The target is a DUF448 domain-containing protein from Actinomycetota.

Target sequence: MKERKAPVRTCVGCGTARDKRELVRVVRTPEGHVELDGSGKANGRGAYVCPSTDCFDAAAKRRRFTSALRVNLLEDDLERLRRDLEHLLEDRMATQGR

Starting nanobody, numbered sequentially along the chain: EVQLVESGGGLVQPGGSLRLSCAASGFLLRYYSMSWVRQAPGKGLEWIGRINSHGKTQYNPSLQSLVTISRDNSKNTLYLQMNSLRAEDTATYYCARERLLKGTFDYWGQGTTVTVSS

Predicted structure:
């Protein structure tokens, strides 16, 4: 029995619509920093990707983070964010996150 | 620590079949694109195919009728099924974790050797 429809977001990497709880949020904070928002609570403009390095890399290659967050991301920023994503995915493994 | 360990290699007769395994530790396969690559004695690396985080596969066109890549997320293990093996399929077979943004691989296994001989 399904009780209630969850909020849906579109992955900027693959374009698939999913429950936002199944996605990873990338946020530009009011201070102008771009970071992964593992909690979903950070203030700022956000973009969503599937929890996979494939979707992150596709979005990065197509400059989808730049357009979605209205920010110029340098290669070093993208490398940092990708490492952060890998750590977040590893943390899901440690807590049996799916 | 990320590790990839291939197994299942050995001696097989021409026309035979073989399934190779790649056990991953330190990360979950389901979040990554993974490839199989081989190197025949005295030759360069030859890409066999990949499976992405959504389960979609892509193969080297010259090999696609002979190989199948799959994975078992519950065992965190990648597989390469090879059929109709010939002498030219003799090689060391590696699994590798893809880094698509750079077009490279960031981790490799040590390889498992397949010998196809009468």
């Amino acid at each position: 029995m399904k009780e209630r429809k969850a909020p849906v977001r579109t992955c900027v990497g693959c374009g698939t619509a999913r429950d936002k709880r199944e996605l990873v949020r990338v946020v530009r904070t009011p201070e102008g920093h771009v970071e992964l928002d593992g909690s979903g609570k950070a203030n700022g403009r956000g973009a969503y990707v599937c929890p996979s390095t494939d979707c992150f890399d596709a979005a990065a290659k197509r400059r989808r983070f730049t357009s979605a967050l209205r920010v110029n991301l340098l290669e070093d920023d993208l490398e940092r964010l990708r490492r952060d994503l890998e750590h977040l995915l590893e943390d899901r493994m440690a807590t049996q996150g799916r | 620590e990320v590790q990839l360990v291939e197994s299942g290699g050995g001696l097989v007769q021409p026309g035979g079949s073989l399934r190779l395994s790649c056990a991953a530790s330190g990360f979950l396969l389901r979040y990554y694109s993974m490839s199989w690559v081989r190197q025949a004695p005295g030759k360069g690396l030859e890409w066999i195919g990949r499976i992405n985080s959504h389960g979609k596969t892509q193969y080297n066109p010259s090999l696609q009728s002979l190989v199948t890549i799959s994975r078992d997320n519950s065992k965190n293990t990648l597989y390469l099924q090879m059929n109709s093996l010939r002498a030219e399929d003799t090689a060391t077979y590696y699994c590798a974790r893809e880094r698509l943004l750079k077009g490279t691989f960031d981790y490799w296994g040590q390889g498992t050797t397949v010998t196809v001989s009468s």

All the structures and binding outcomes here are predictions, with no experimental measurements behind them.

## Design 1: Position 32

We begin with Y32N, which scores level with the starting nanobody. A small amide replaces an aromatic ring in CDR1, but neither version has a reliable placement on the target, so we have no contacts to compare. The start remains our incumbent, the design to beat.

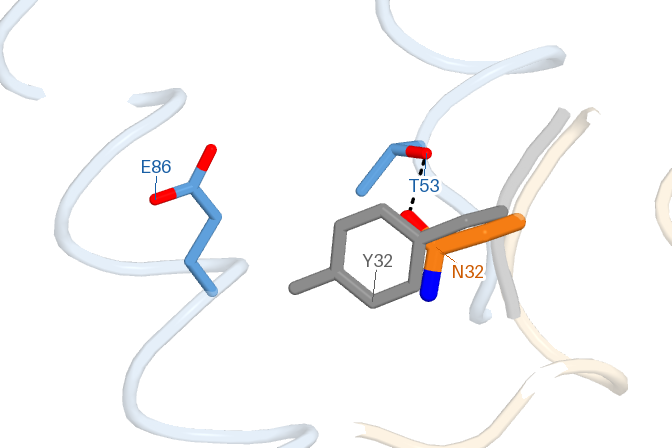
Y32N near target T53 and E86, with the old side chain gray, the new one orange and target residues blue. Throughout, dashed lines are the polar contacts of just the one model drawn; a bond that most other predictions lack is treated as absent in the text.

## Design 2: Positions 26 and 101

G26H+L101R is predicted to bind worse. CDR1 loses a flexible glycine, and CDR3 trades a hydrophobic side chain for a positive charge. With the pose still uncertain, we cannot blame either mutation.

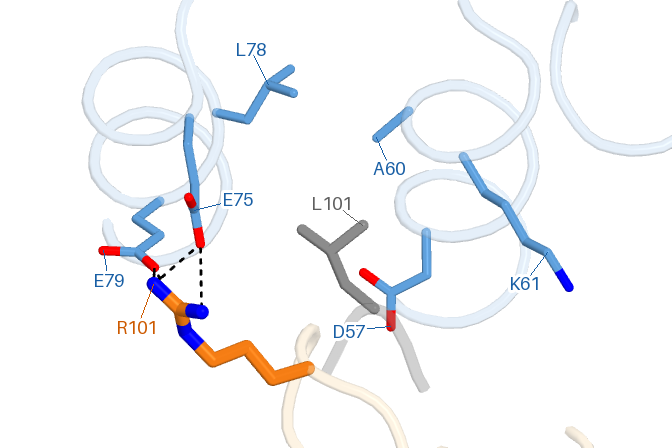
L101R with target D57, A60, K61, E75, L78 and E79.

## Design 3: All three loops

Next comes S33K+H54I+R97K+L100K, and it scores below the incumbent. Lysines could pair with acidic groups, but no dependable interface emerges to explain the result.

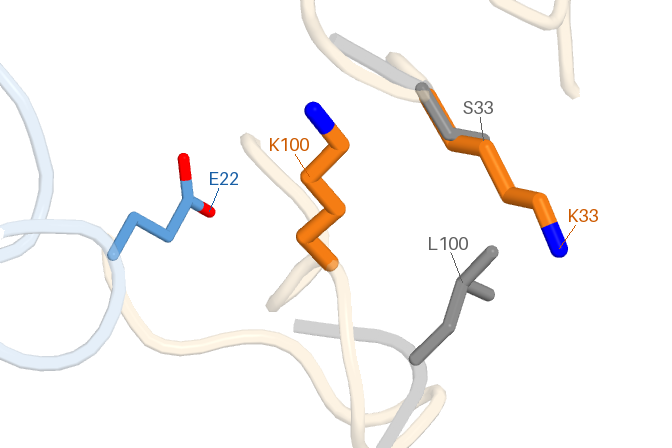
L100K and S33K with target E22, the old binder overlaid on the new pose.

## Design 4: Moving an aromatic ring

With R30G+Y32D+S53A+L101F, predicted binding is weaker. CDR1 becomes more negative and loses a ring, while CDR3 gains one. Again the docking is too uncertain to give us a reason.

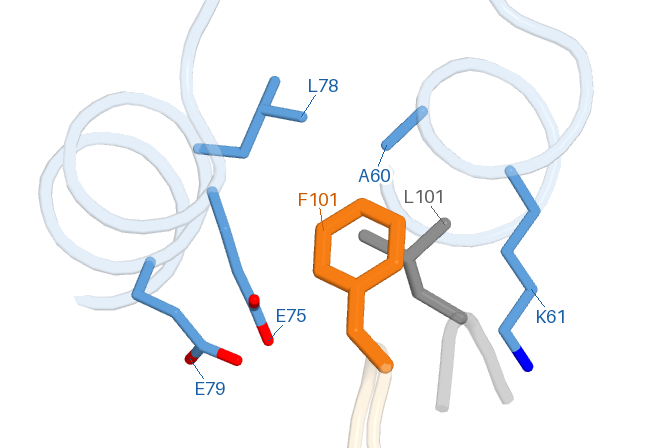
L101F near target A60, K61 and L78, the old binder overlaid on the new pose.

## Design 5: Position 52

N52F on its own is predicted to be damaging. It puts a bulky hydrophobic group in place of a polar one in CDR2, though without a settled pose we cannot say what that group meets. We keep the starting sequence.

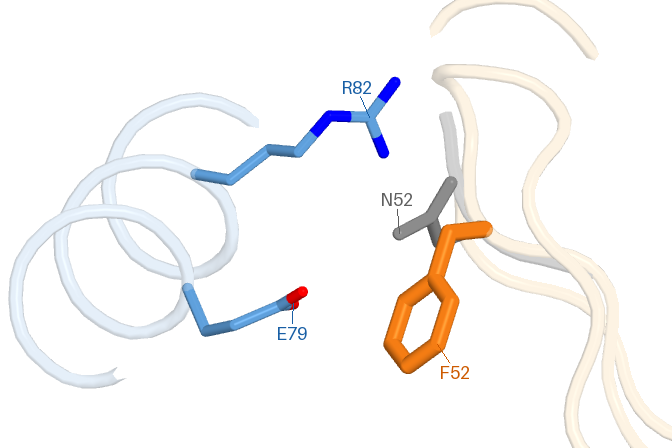
N52F with target E79 and R82, the old binder overlaid on the new pose.

## Design 6: Position 99

R99N scores far above the incumbent and takes its place. For the first time we have a credible pose, with N99 in CDR3 resting against R82 on a target helix. A plausible reading is that the long, positive arginine is a poor neighbor for another arginine, whereas a short, neutral amide fits without repulsion.

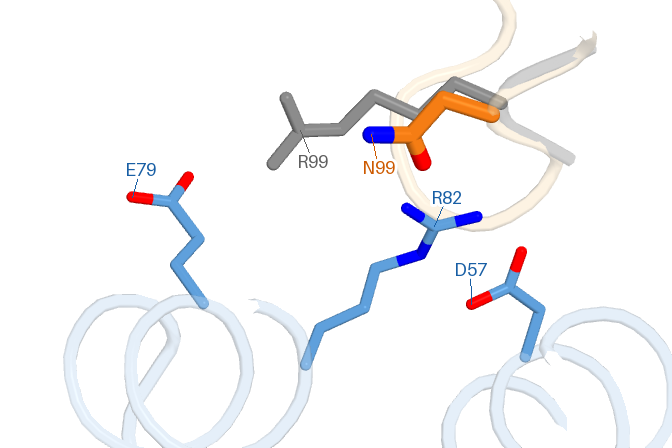
R99N with target D57, E79 and R82.

## Design 7: A charge reversal

D106K is predicted to bind far worse. In the incumbent, D106 in CDR3 lies near target E86, so you might expect lysine to turn repulsion into attraction. Instead K106 finds no lasting partner, and binder L101 loses its contact with target R82. The aspartate may help position the loop beside that positive residue, and we retain it.

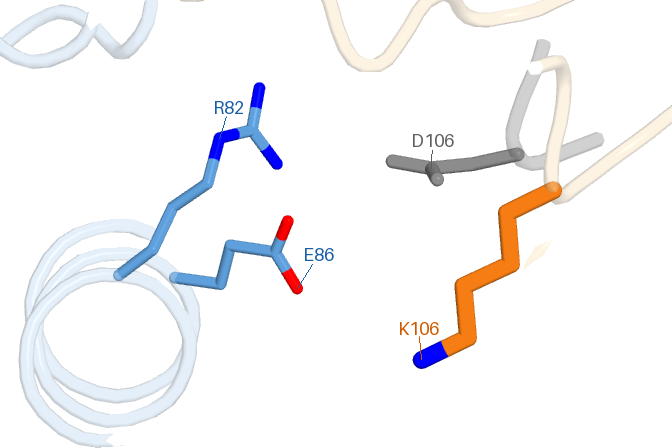
D106K with target R82 and E86.

## Design 8: CDR2 and CDR3

K56N+N99R+G103D+T104Y scores below the incumbent. Yet it gains salt bridges, from binder R99, D103 and K102 to target E79, K61 and E75 respectively, and binder S33 now touches target D54. Binder positions 56 and 104 make no sustained contact before or after.

Why the decline? The restored arginine puts positive charge beside target R82, and binder L101 again loses contact with that residue. These costs may outweigh the bridges, although the mutations are not separated here.

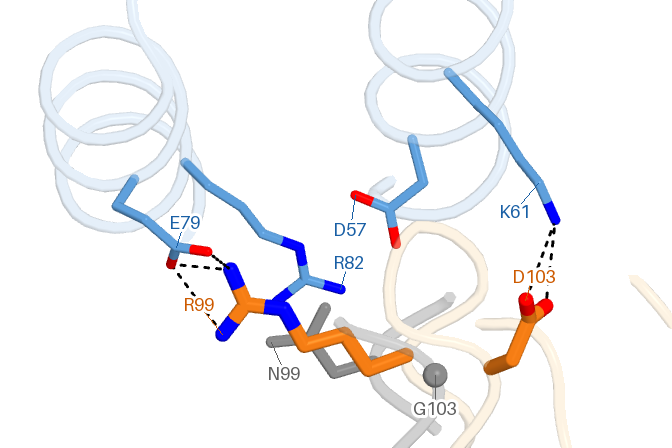
N99R and G103D with target D57, K61, E79 and R82.

## Design 9: Positions 30 and 103

R30M+G103D is predicted to be advantageous, and both mutations join N99 in the incumbent. Where glycine had no regular partner, D103 in CDR3 forms a salt bridge with target K61. Position 30 in CDR1 stays out of steady contact either way. The bridge is the visible explanation, but removing the arginine's charge could also contribute.

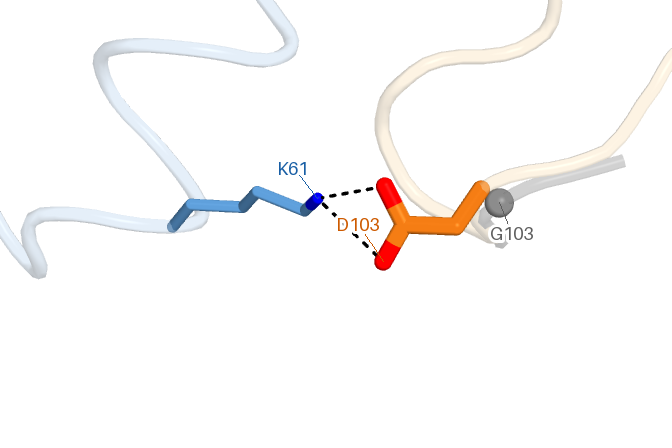
G103D with target K61.

## Design 10: Two adjacent pairs

With Y31L+Y32R+L100R+L101R, predicted binding is far weaker, and the pose becomes unreliable. Consider what the incumbent has here. Its Y31 hydrogen-bonds through the backbone to target T53 and leans on target L89, while its Y32 lies against that same threonine. Binder L100 and L101 both touch target D57 and make backbone hydrogen bonds to it. The first also bonds to target K61, and the second reaches target L78 and R82. Three added arginines probably suit this close packing poorly.

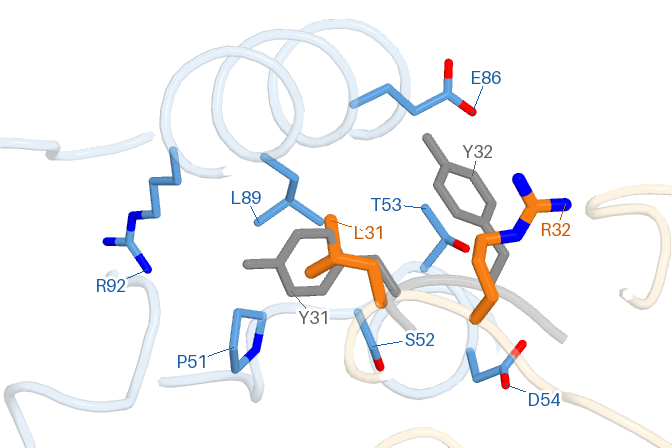
Y31L and Y32R near target T53, D54, E86 and L89.

## Design 11: A set including proline

L28I+Y32L+N52P+R97Q scores far below the incumbent, with no trustworthy placement. Beforehand, binder L28 meets target M93, binder Y32 meets target T53, and binder R97 forms a salt bridge with target E86. Glutamine cannot supply that charge. Binder N52 only grazes target D54, but proline could distort CDR2. Any of these might matter.

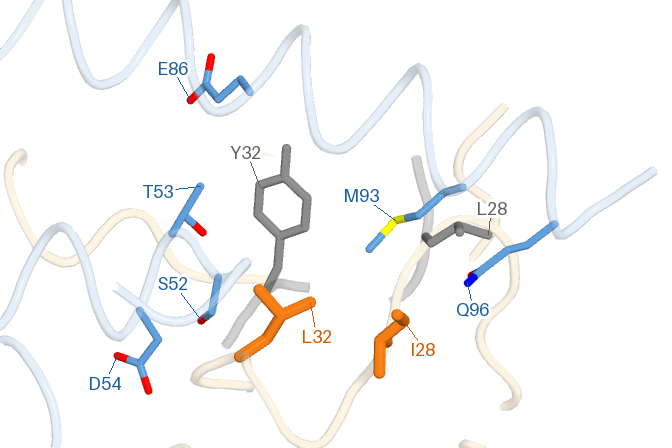
Y32L and L28I near target T53, E86 and M93.

## Design 12: Larger rings

L28I+Y31W+H54Y+R97Y is predicted to be severely damaging, and the interface is no longer well defined. The incumbent's H54 nestles against target C50 and C55, and its Y31 against target L89, so larger rings may crowd both sites. This design also repeats L28I and removes the charge that pairs with target E86, leaving the cause open.

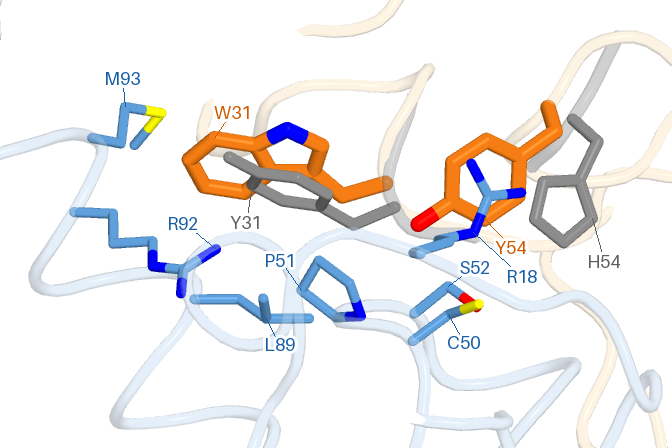
Y31W and H54Y near target C50, P51, L89 and M93.

## Design 13: A leucine isomer

L101I is predicted to bind worse. Leucine reaches target L78 and R82 and makes a backbone hydrogen bond to target D57. Isoleucine gives these up and sits against target F56, D57 and A60.

The effects spread: binder Y31 loses a hydrogen bond to target T53, although binder Y32 gains contact with target L89 and binder E98 gains a backbone bond to target R82. Since the two isomers are similarly hydrophobic, shape appears to be what counts. Leucine stays.

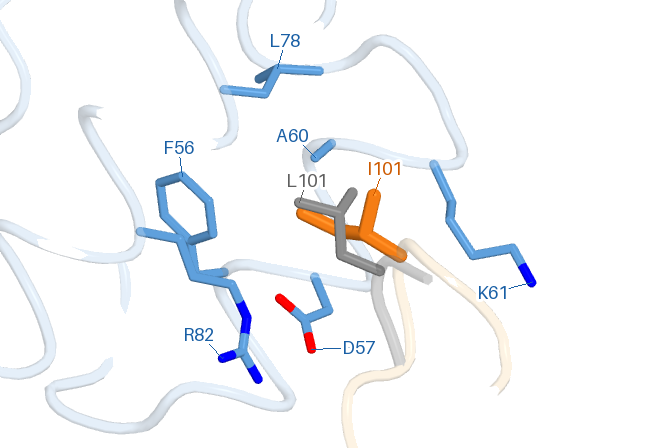
L101I among target F56, D57, A60, L78 and R82.

## Design 14: Across the loops

Y31N+N52D+L101V+K102R scores far below the incumbent and leaves no convincing pose. It shrinks binder Y31 and L101, which cover target L89 and L78, and puts an acid where binder N52 brushes target D54. It also alters binder K102, the salt-bridge partner of target E79. Lost packing and charge repulsion are both reasonable suspects.

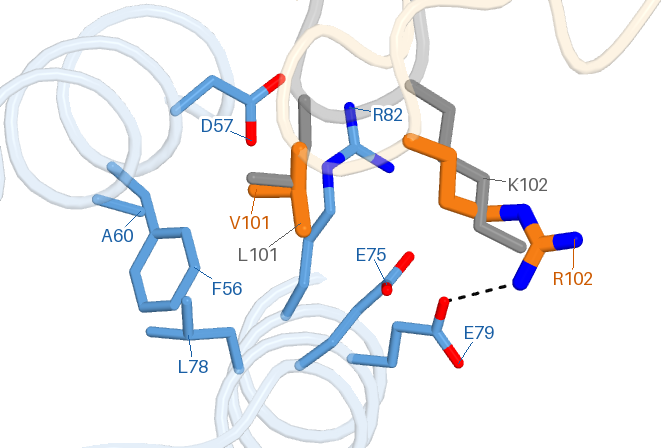
L101V and K102R near target D57, L78, E79 and R82.

## Design 15: Position 102

K102R alone is predicted to be tolerated, scoring about level with the incumbent, which we keep. Arginine preserves both the packing and the salt bridge with target E79. Either positive side chain seems to serve, which suggests that the previous design suffers mainly from its other mutations.

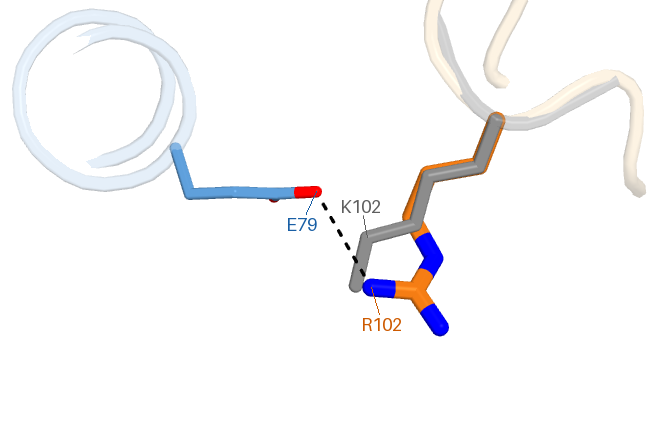
K102R with target E79.

## Design 16: Positions 54 and 101

For H54V+L101N, predicted binding is much weaker. Valine does not keep the histidine's contacts with target C50 and C55. Asparagine leaves target L78 and R82, lying against target D57 and A60 and hydrogen-bonding to the backbone of target K61. Meanwhile binder L100 loses its own bond to that lysine. The new polar contact apparently cannot make up for what both loops surrender.

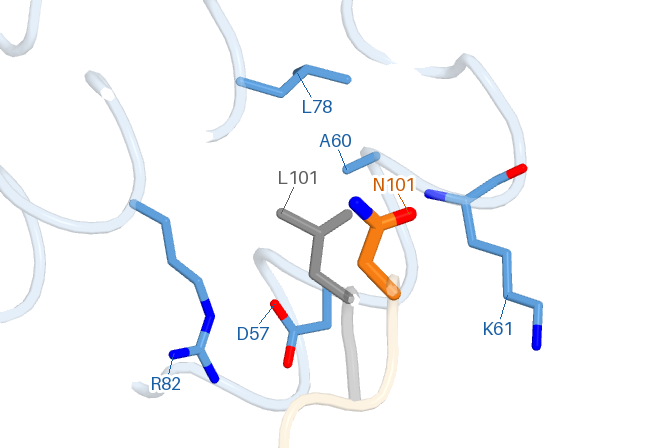
L101N with target D57, A60, K61, L78 and R82.

## Design 17: Four uncharged replacements

L28V+Y32F+S53L+N99T is predicted to bind far worse, and its placement is uncertain. In the incumbent, S53 in CDR2 hydrogen-bonds to target S52 and D54, and leucine has no hydroxyl to do that job. That is a tempting explanation, but the binder residues touching target M93, T53 and R82 change too.

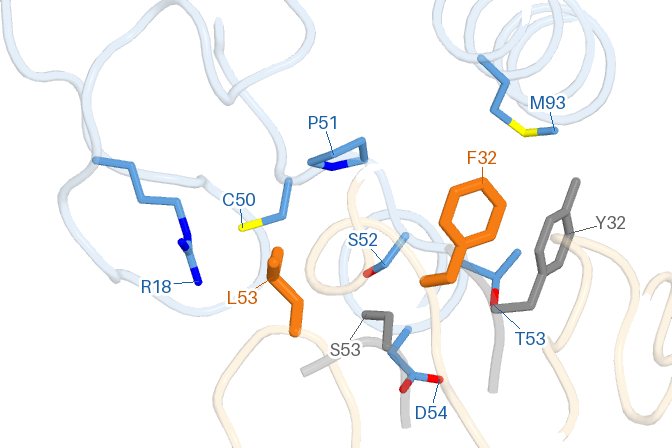
S53L and Y32F near target S52, T53 and D54.

## Design 18: CDR1 and CDR3

G26A+S33E+L100G+K102R scores above the incumbent and replaces it. Binder A26, like the glycine before it, only skims target M93. Binder E33 makes fuller contact with target D54 than serine did, despite their shared negative charge.

In CDR3, G100 gives up packing against target D57 but keeps the backbone hydrogen bonds to target D57 and K61. Binder L101 shifts some of its packing from target D57 to target E79, with which binder R102 keeps the salt bridge. Glycine may let the loop settle more comfortably, but the contacts do not clearly explain the gain, and no single mutation can claim it.

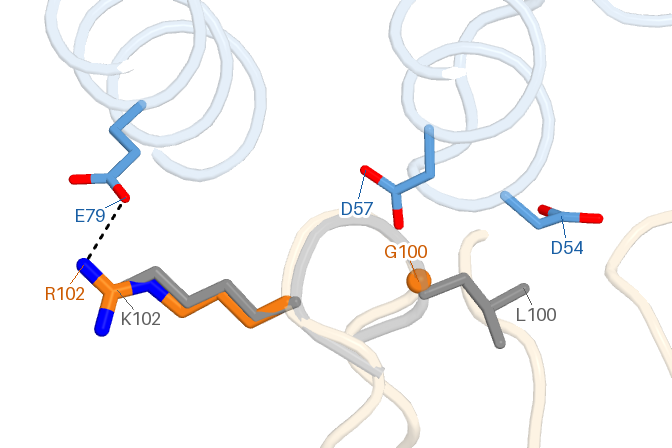
L100G and K102R with target D54, D57 and E79.

## What the target wants

Design 18 is the best overall. It carries G26A+R30M+S33E+R99N+L100G+K102R+G103D, scores far above the start and has a confidently predicted interface.

Final sequence: EVQLVESGGGLVQPGGSLRLSCAASAFLLMYYEMSWVRQAPGKGLEWIGRINSHGKTQYNPSLQSLVTISRDNSKNTLYLQMNSLRAEDTATYYCARENGLRDTFDYWGQGTTVTVSS

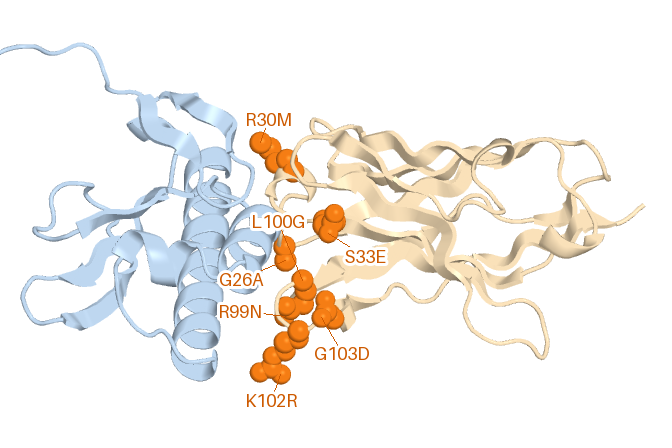
The whole final complex, with the target pale blue, the binder pale orange and side chains that differ from the start as orange spheres.

The clearest lessons come from single mutations in CDR3. The predictions favor neutral asparagine over arginine at 99, beside target R82, and leucine at 101, reaching target L78 and R82. They favor aspartate over lysine at 106, which in the final complex forms a salt bridge with target R82 despite lying near target E86. At 102, either lysine or arginine can pair with target E79.

The remaining preferences rest on contacts and combined mutations, so hold them more loosely. The predictions favor an acid at binder 103 for target K61 and arginine at binder 97 for target E86. Binder 100 bonds through its backbone, so glycine suffices. In CDR1, they favor hydrophobic L28 against target M93, with Y31 and Y32 around target T53 and L89. In CDR2, they favor small, polar S53 for target S52 and D54, and H54 against target C14, C50 and C55.

Finally, the predictions argue against positive charge at binder 99 or 106, against reshaping the leucine at 101, and against replacing several of these packing residues at once. Extra salt bridges alone do not ensure stronger predicted binding, so judge each charge by all of its neighbors and by the packing it may disturb.